The starting design is an 86-residue minibinder that lays its second and fourth helices against proline-rich loops of its target, a pyridoxamine 5'-phosphate oxidase family protein from the Terrabacteria group.

Target sequence: MNPIASDALATGSPSPAVTFFLGTIGPDGAPHAAGVGGLWQDGNLYFTSNAAMRKARDLAGNPACTFSVRLADIDLVLEGEATRVTETATLEQLAGRFREGGWPAQVEGDAFTAPFSAPSAGPPPWQVYRFVPRVVSGVATAEPYGATRWTF

Starting binder: GVTAKDVINILKRVLKGKVDFVKDGNDLYNFYMNNIDEASEEDKEELIELIKKALDKVEKSDDPETKKYRYAFMKQLYFILRRLQQ

A model of the two together, with the target as the first chain:
């Protein structure tokens, strides 16, 4: 991952002011977009959703997706795949990272819970997804300006 | 349902440091999901002003309970704020 894009993602995630717009593919090929909060860790973006939400249903049928995000000095578009994280040790590590950021996630079964619902993720329980980027495109919105594309 | 006036009262308590992050957070969620389109223009203007102040206060707080819920509570406030500013 390009260091500039990676640093921007790490700084902008987790941040309550930043929304990642997830693009998914429905069963009829129709696109869907939804805003989610995200956690960037070790080259992957992690996010959550109640299983009944459109984004979760779409990903269950087709893991291909996109993210678009406006960060402080760069706009990014990411293309790749998102799949569920169900391994308990990984879920506990991620829940700890979310708690450090001020989201009091607890592992329950193969999902997250908390004593509240979230506007983008819906009511608990929440499935946890790992997005693995394959292509990242960036457009700088502060000096130095430019557009760049990275493939992995 | 949770009305705009209910949320105004929540936000005033947040500004006084008297917030119940779980209960008030759930009320913010319910307002956003079910009642936000019912808000009067006057109430929307007051909400926008109070949300901005509440975000600043919650972001800067050193209170341990606030830190535990900071991201979650601020995220609710940002979703409401952006919907009102559309």

Helix 2 follows the target loop from Pro115 to Pro119. Helix 4 meets that loop too, along with target residues Pro14 to Val18 and Gly102 to Pro104. All structures and binding changes here are computed predictions, not measurements.

The first candidate, Y29L, replaces a helix 2 tyrosine that lies against target Ser117, Ala118 and Pro119. Predicted affinity falls. Leucine keeps Ser117 and Pro119 but misses Ala118, suggesting that a broad ring covers this loop better.

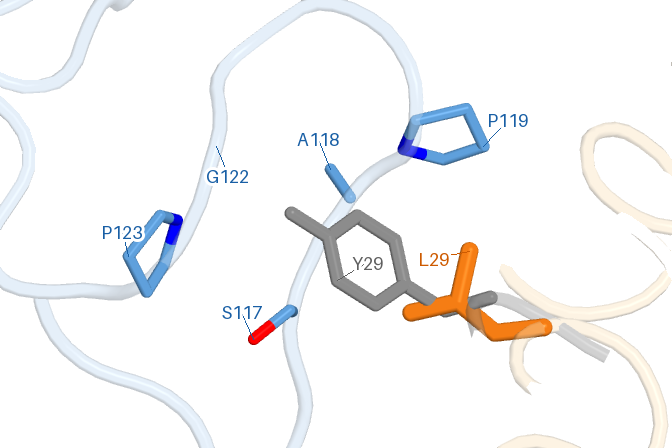
Y29L beside target Ser117, Ala118 and Pro119, with the old side chain gray, the new one orange and target residues blue. Throughout, dashed lines are the polar contacts of just the one model drawn; only those that persist from model to model count as bonds in the text.

R70L changes a helix 4 arginine that only grazes target Gly102. The candidate ranks far worse, and no reliable binding pose emerges. So faint a contact does not explain so large a loss.

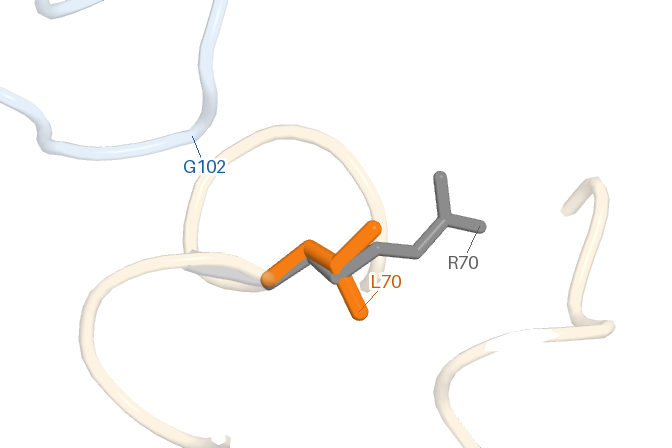
R70L near target Gly102.

Next door, binder Tyr69 rests on target Pro104 and Phe116, and Y69E makes it a glutamate. The predicted effect is strongly negative. The binder cannot be placed with confidence, plausibly because a charged carboxylate is a poor partner for two nonpolar rings.

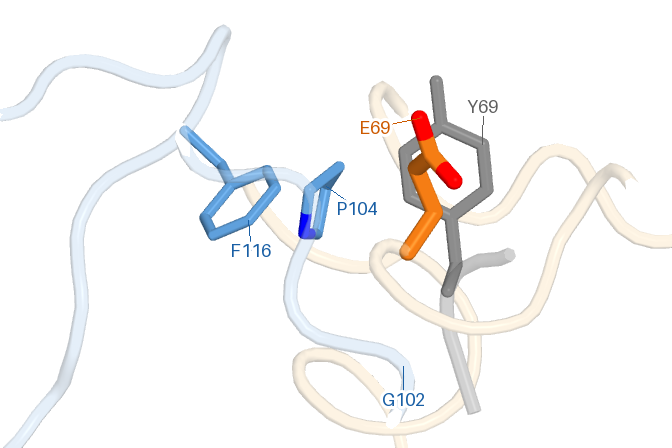
Y69E laid onto the earlier pose, with target Pro104 and Phe116.

N26T alters a helix 2 asparagine that hydrogen-bonds to the backbone of target Pro115 and leans on Phe116. This candidate underperforms in silico. Threonine merely brushes both residues, and binder Tyr71 loses contact with target Trp103. The shorter side chain probably cannot reach the backbone as the amide does.

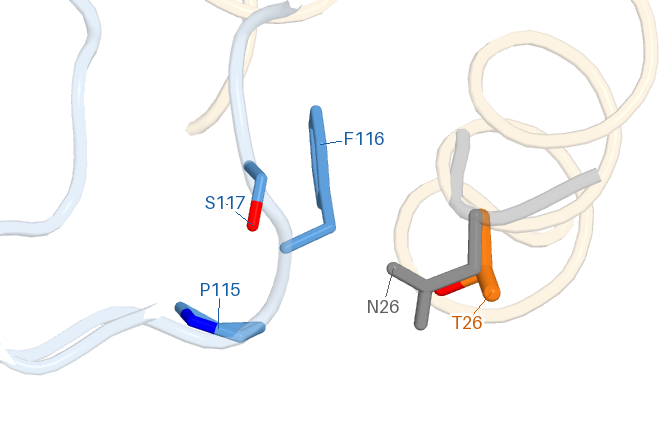
N26T with target Pro115, Phe116 and Ser117.

In helix 4, M74W puts tryptophan in place of a methionine touching target Pro16. The result is expected to be a weaker binder. Tryptophan reaches both Pro16 and Ala17, but binder Tyr78 loses those same partners, and binder Lys75 loses its hydrogen bond to target Val18. The large ring appears to gain contact at its neighbors' expense.

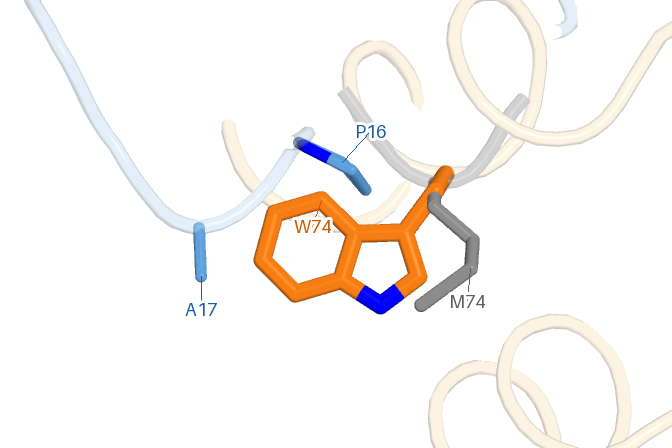
M74W with target Pro16 and Ala17.

Binder Lys75, also in helix 4, lies along target Pro16 and hydrogen-bonds to the backbone of Pro16 and Val18. With K75M, predicted affinity falls sharply and the pose becomes uncertain. Methionine offers a similarly long, flexible chain but no ammonium group, so the likely loss is the ability to donate hydrogen bonds to the loop's carbonyls.

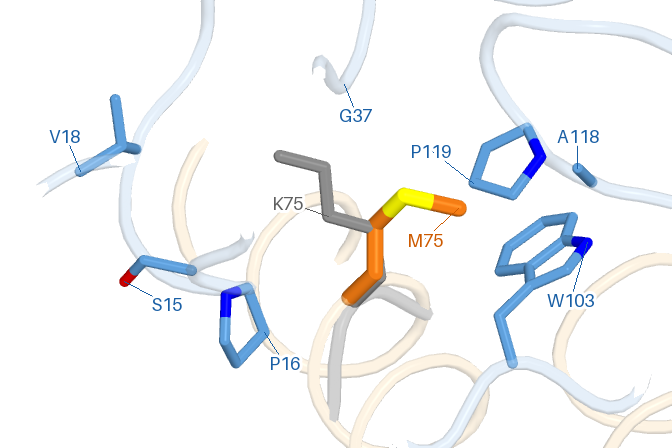
K75M laid onto the earlier pose, with target Ser15, Pro16 and Val18.

Y32I/K68R/Y69F/R70Y changes several contacts at once. Binder Tyr32 in helix 2 touches target Pro119, while in helix 4 Lys68 meets target Pro104, Tyr69 meets Pro104 and Phe116, and Arg70 skims Gly102. The combination ranks far worse, with no dependable pose. Two swaps are chemically mild and two more drastic, but none can be blamed individually.

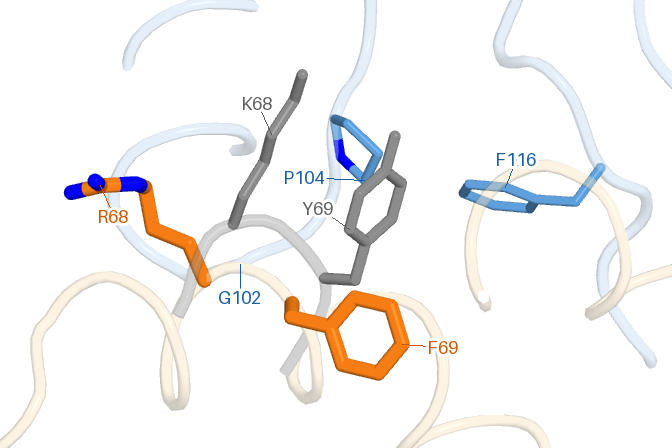
Y69F and K68R laid onto the earlier pose, with target Gly102, Pro104 and Phe116.

K68M/Y69L/R70H/Y71M replaces the same three helix 4 residues and also Tyr71, which nestles among target Pro14, Ser15, Pro16, Gly102 and Trp103 and shares a backbone hydrogen bond with Gly102. It underperforms badly in silico. No convincing complex is predicted, perhaps because too much of the surface facing the target's Gly102 to Pro104 loop changes together.

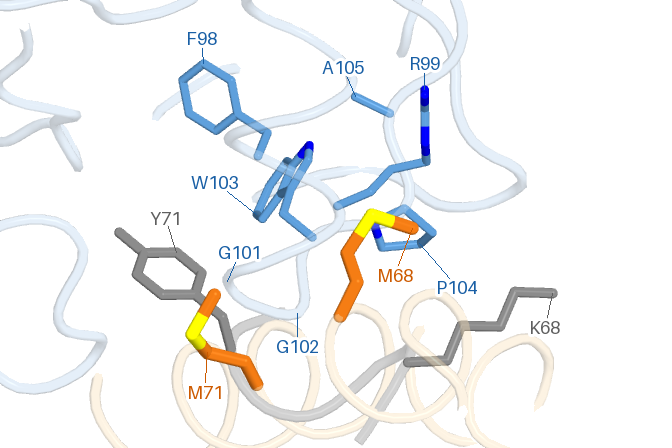
Y71M and K68M laid onto the earlier pose, with target Gly102, Trp103 and Pro104.

Y71H changes only that tyrosine, between the target loops bearing Pro16 and Gly102. Predicted affinity is essentially unchanged, and the starting design remains the best design so far. Histidine keeps all the tyrosine's contacts, although binder Lys75 loses its hydrogen bond to target Pro16. A smaller flat ring seems sufficient here.

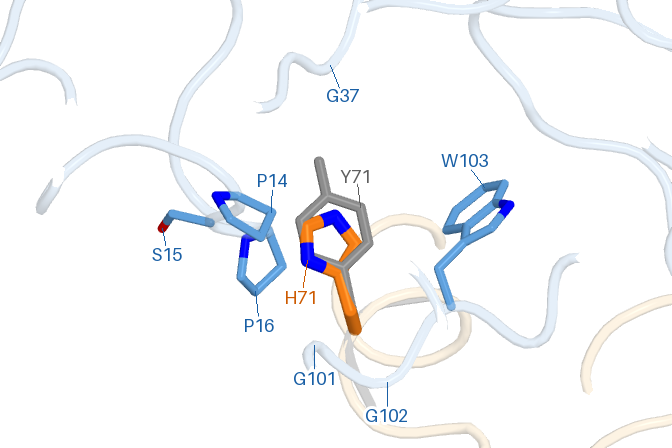
Y71H among target Pro14, Ser15, Pro16, Gly102 and Trp103.

In K5E/G25A/K52E/Q76R, the first three positions, in helices 1, 2 and 3 respectively, have no lasting target contact. Gln76 in helix 4 hydrogen-bonds to the backbone of target Ser117 and touches Pro119. The predicted effect is negative. Arginine retains both interactions and adds target Phe116, which binder Ala25 also grazes, so the contacts do not account for the decline.

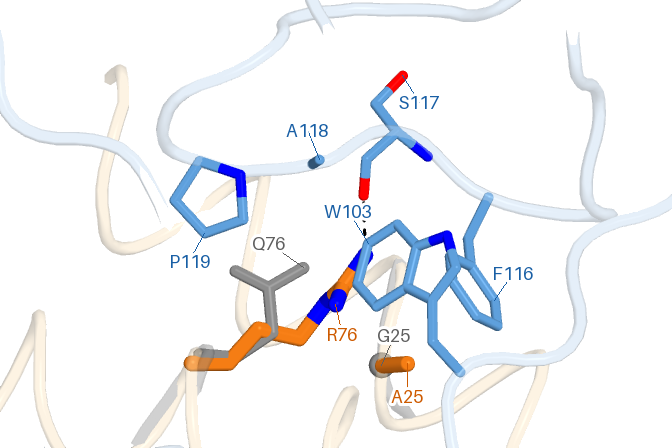
Q76R and G25A with target Phe116, Ser117 and Pro119.

Near the end of helix 4, R82Q replaces an arginine that rests on target Ala17 and hydrogen-bonds to its backbone. Predicted affinity rises, making this the best design so far. Glutamine gives up Ala17 and only brushes target Thr19, but binder Lys75 gains a hydrogen bond to Thr19. Removing a nearby positive charge may let the lysine settle more favorably.

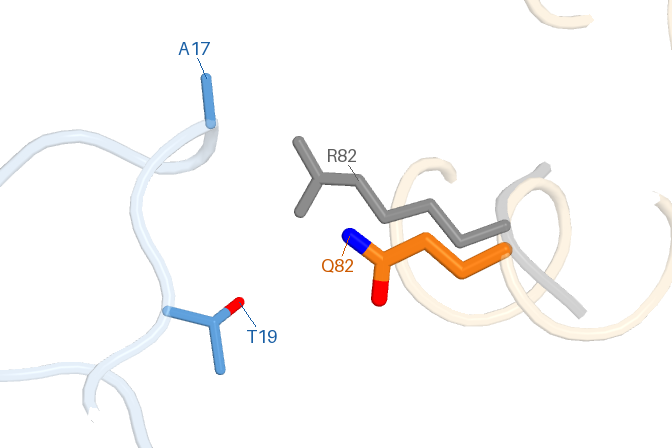
R82Q with target Ala17 and Thr19.

With R82Q carried forward, K75Y exchanges the lysine now bonded to target Pro16, Val18 and Thr19. This candidate is expected to be a much weaker binder, and its placement is unresolved. A rigid ring with one hydroxyl presumably cannot reproduce the bonding of lysine's charged tip.

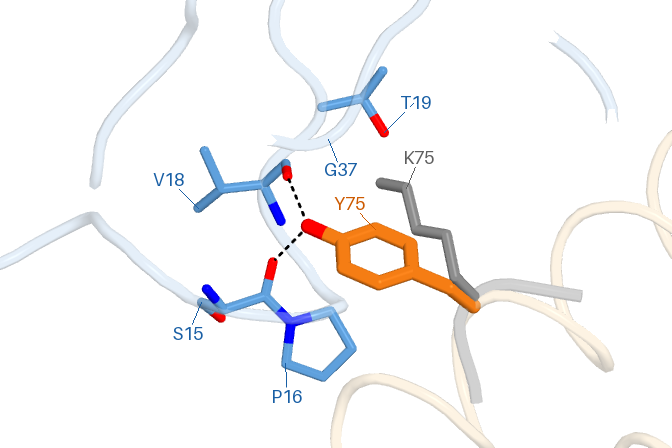
K75Y with target Pro16, Val18 and Thr19.

G25L adds a side chain in helix 2, where glycine makes no consistent contact with the target. The predicted effect is strongly positive, and the swap joins R82Q in the best design so far. Leucine presses against target Phe116, probably burying nonpolar surface, and it also favors a helix more than glycine does. The earlier alanine hardly reached this ring, though its own effect was hidden among other swaps.

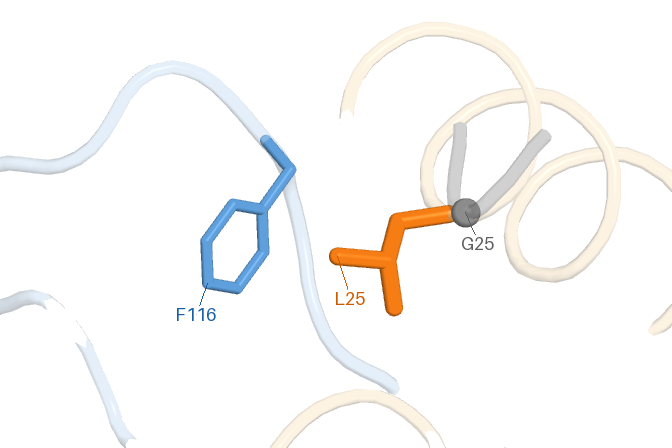
G25L beside target Phe116.

Y69V puts a small branched residue where the binder's tyrosine spans target Pro104 and Phe116. It ranks worse than the best design so far. Valine holds Pro104 but not Phe116, and binder Lys68 slips off Pro104. Together with the glutamate result, this suggests that the position needs reach as well as nonpolar character.

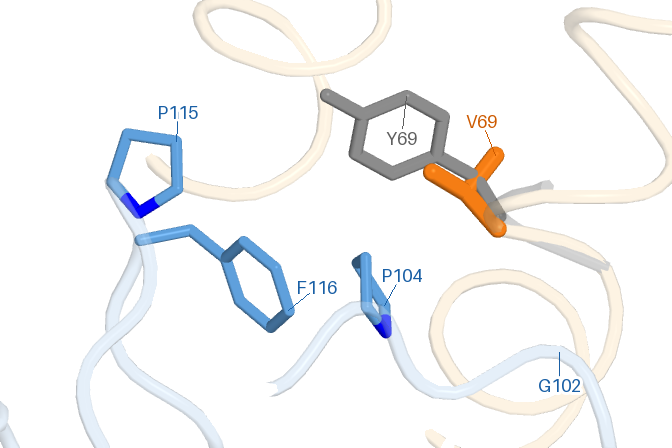
Y69V with target Pro104 and Phe116.

E45K/E49D/Q76T/R83Q combines two swaps in helix 3 with two in helix 4. Of the old residues, only Gln76 steadily touches the target, at this stage through Pro119 alone. The candidate outperforms the best design so far in silico, and all four swaps are kept. Threonine stays on Pro119, while binder Tyr29 gains target Gly122 and binder Phe79 gains target Gly35. The helices may seat more closely, but no single swap can take the credit.

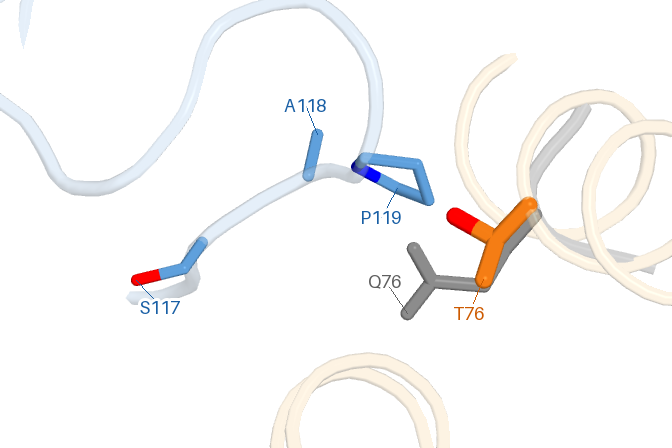
Q76T with target Ser117, Ala118 and Pro119.

Binder Tyr29 now covers target Ser117, Ala118, Pro119 and Gly122, and Y29M trades it for methionine. Predicted affinity falls steeply. Only the Gly122 contact disappears, but as with leucine, an aliphatic chain seems a poor substitute for a rigid, flat ring against this loop.

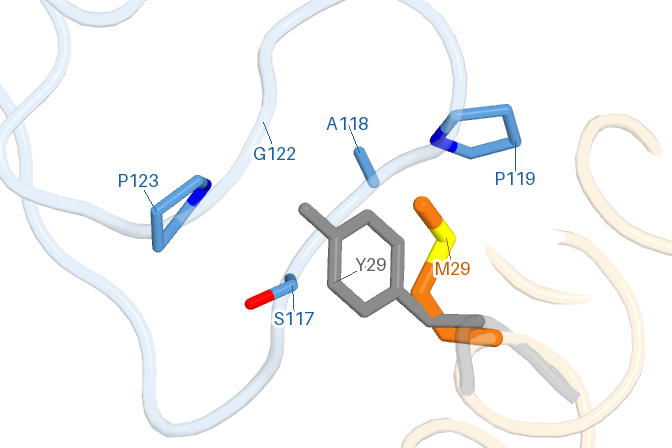
Y29M with target Ser117, Ala118, Pro119 and Gly122.

K75P places proline where the binder's lysine bonds to target Pro16, Val18 and Thr19. The candidate ranks far worse. Proline still touches Pro16 but makes none of the hydrogen bonds, the pose shifts, and binder Tyr71 parts from target Trp103. Like methionine and tyrosine, proline lacks the charged tip, and it may also distort helix 4.

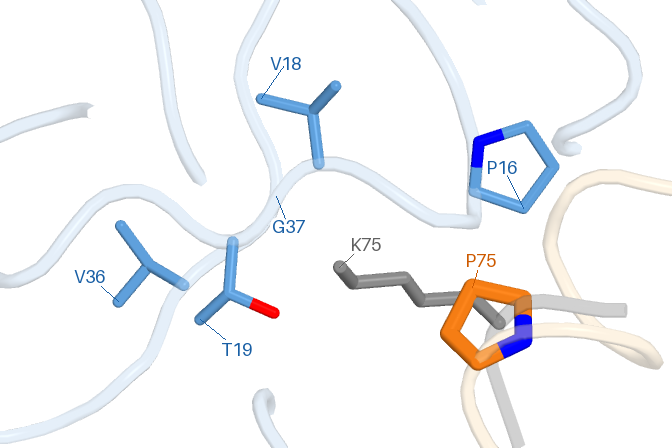
K75P with target Pro16, Val18 and Thr19.

N30E/Y32K/N35S/T76H changes two helix 2 asparagines with no stable target contact, plus binder Tyr32 and Thr76, which both rest on target Pro119. A much weaker binder is expected. Lysine scarcely reaches Pro119, whereas histidine keeps it and bonds to the backbone of target Ser117. Binder Tyr71, Lys75 and Phe79 gain contacts with target Pro14, Pro119 and Val36, respectively. However, binder Lys68 and Tyr69 leave target Pro104, and binder Arg70 loses a backbone hydrogen bond to target Gly102. The losses apparently outweigh the gains, though the swaps' effects cannot be separated.

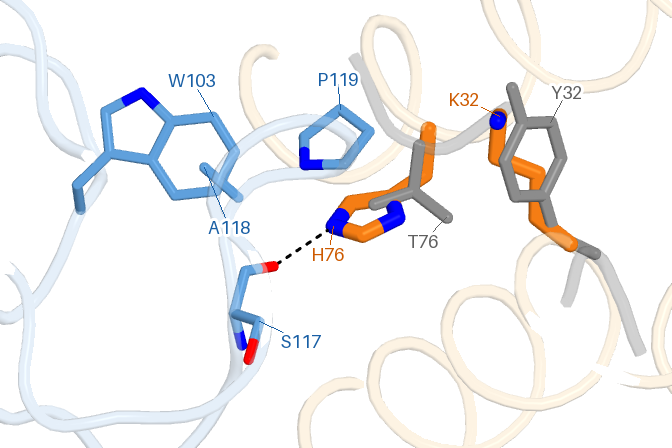
T76H and Y32K with target Trp103, Ser117, Ala118 and Pro119.

The best design overall carries G25L/E45K/E49D/Q76T/R82Q/R83Q. It ranks far better than the start, and its interface is predicted with confidence.

Final binder: GVTAKDVINILKRVLKGKVDFVKDLNDLYNFYMNNIDEASEEDKKELIDLIKKALDKVEKSDDPETKKYRYAFMKTLYFILQQLQQ

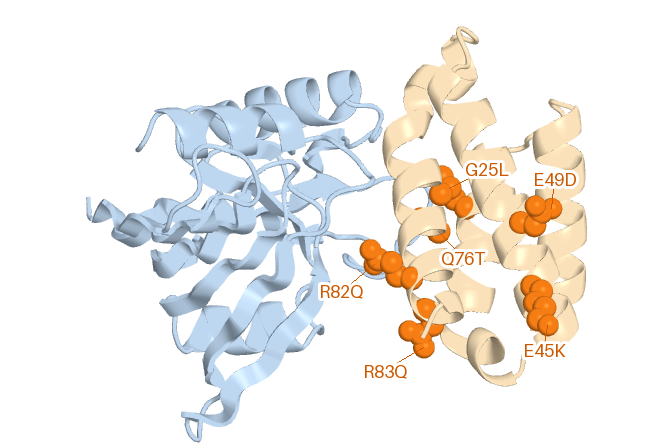
The final complex, with the target pale blue, the binder pale orange and side chains that differ from the start shown as orange spheres.

Against this target, the predictions favor a binder that covers the loops' prolines and aromatic rings while hydrogen-bonding to their backbone. On helix 2, that means a sizable nonpolar residue such as Leu25 against target Phe116, an amide at position 26 to reach the backbone of target Pro115 and Ser117, and tyrosine at 29 along the Pro119 loop. Binder Tyr32 also covers Pro119, though it is never changed alone.

On helix 4, the predictions favor lysine at 75 for target Pro16, Val18 and Thr19, a large aromatic residue at 69 spanning target Pro104 and Phe116, and a flat ring, tyrosine or histidine, at 71. Glutamine is preferred to arginine at 82, and arginine to leucine at 70, while Thr76 is supported only as part of a group. The swaps to avoid are those that remove the charged tip at 75, replace the rings at 29 or 69 with nonaromatic chains, shorten position 26, or crowd position 74 with tryptophan.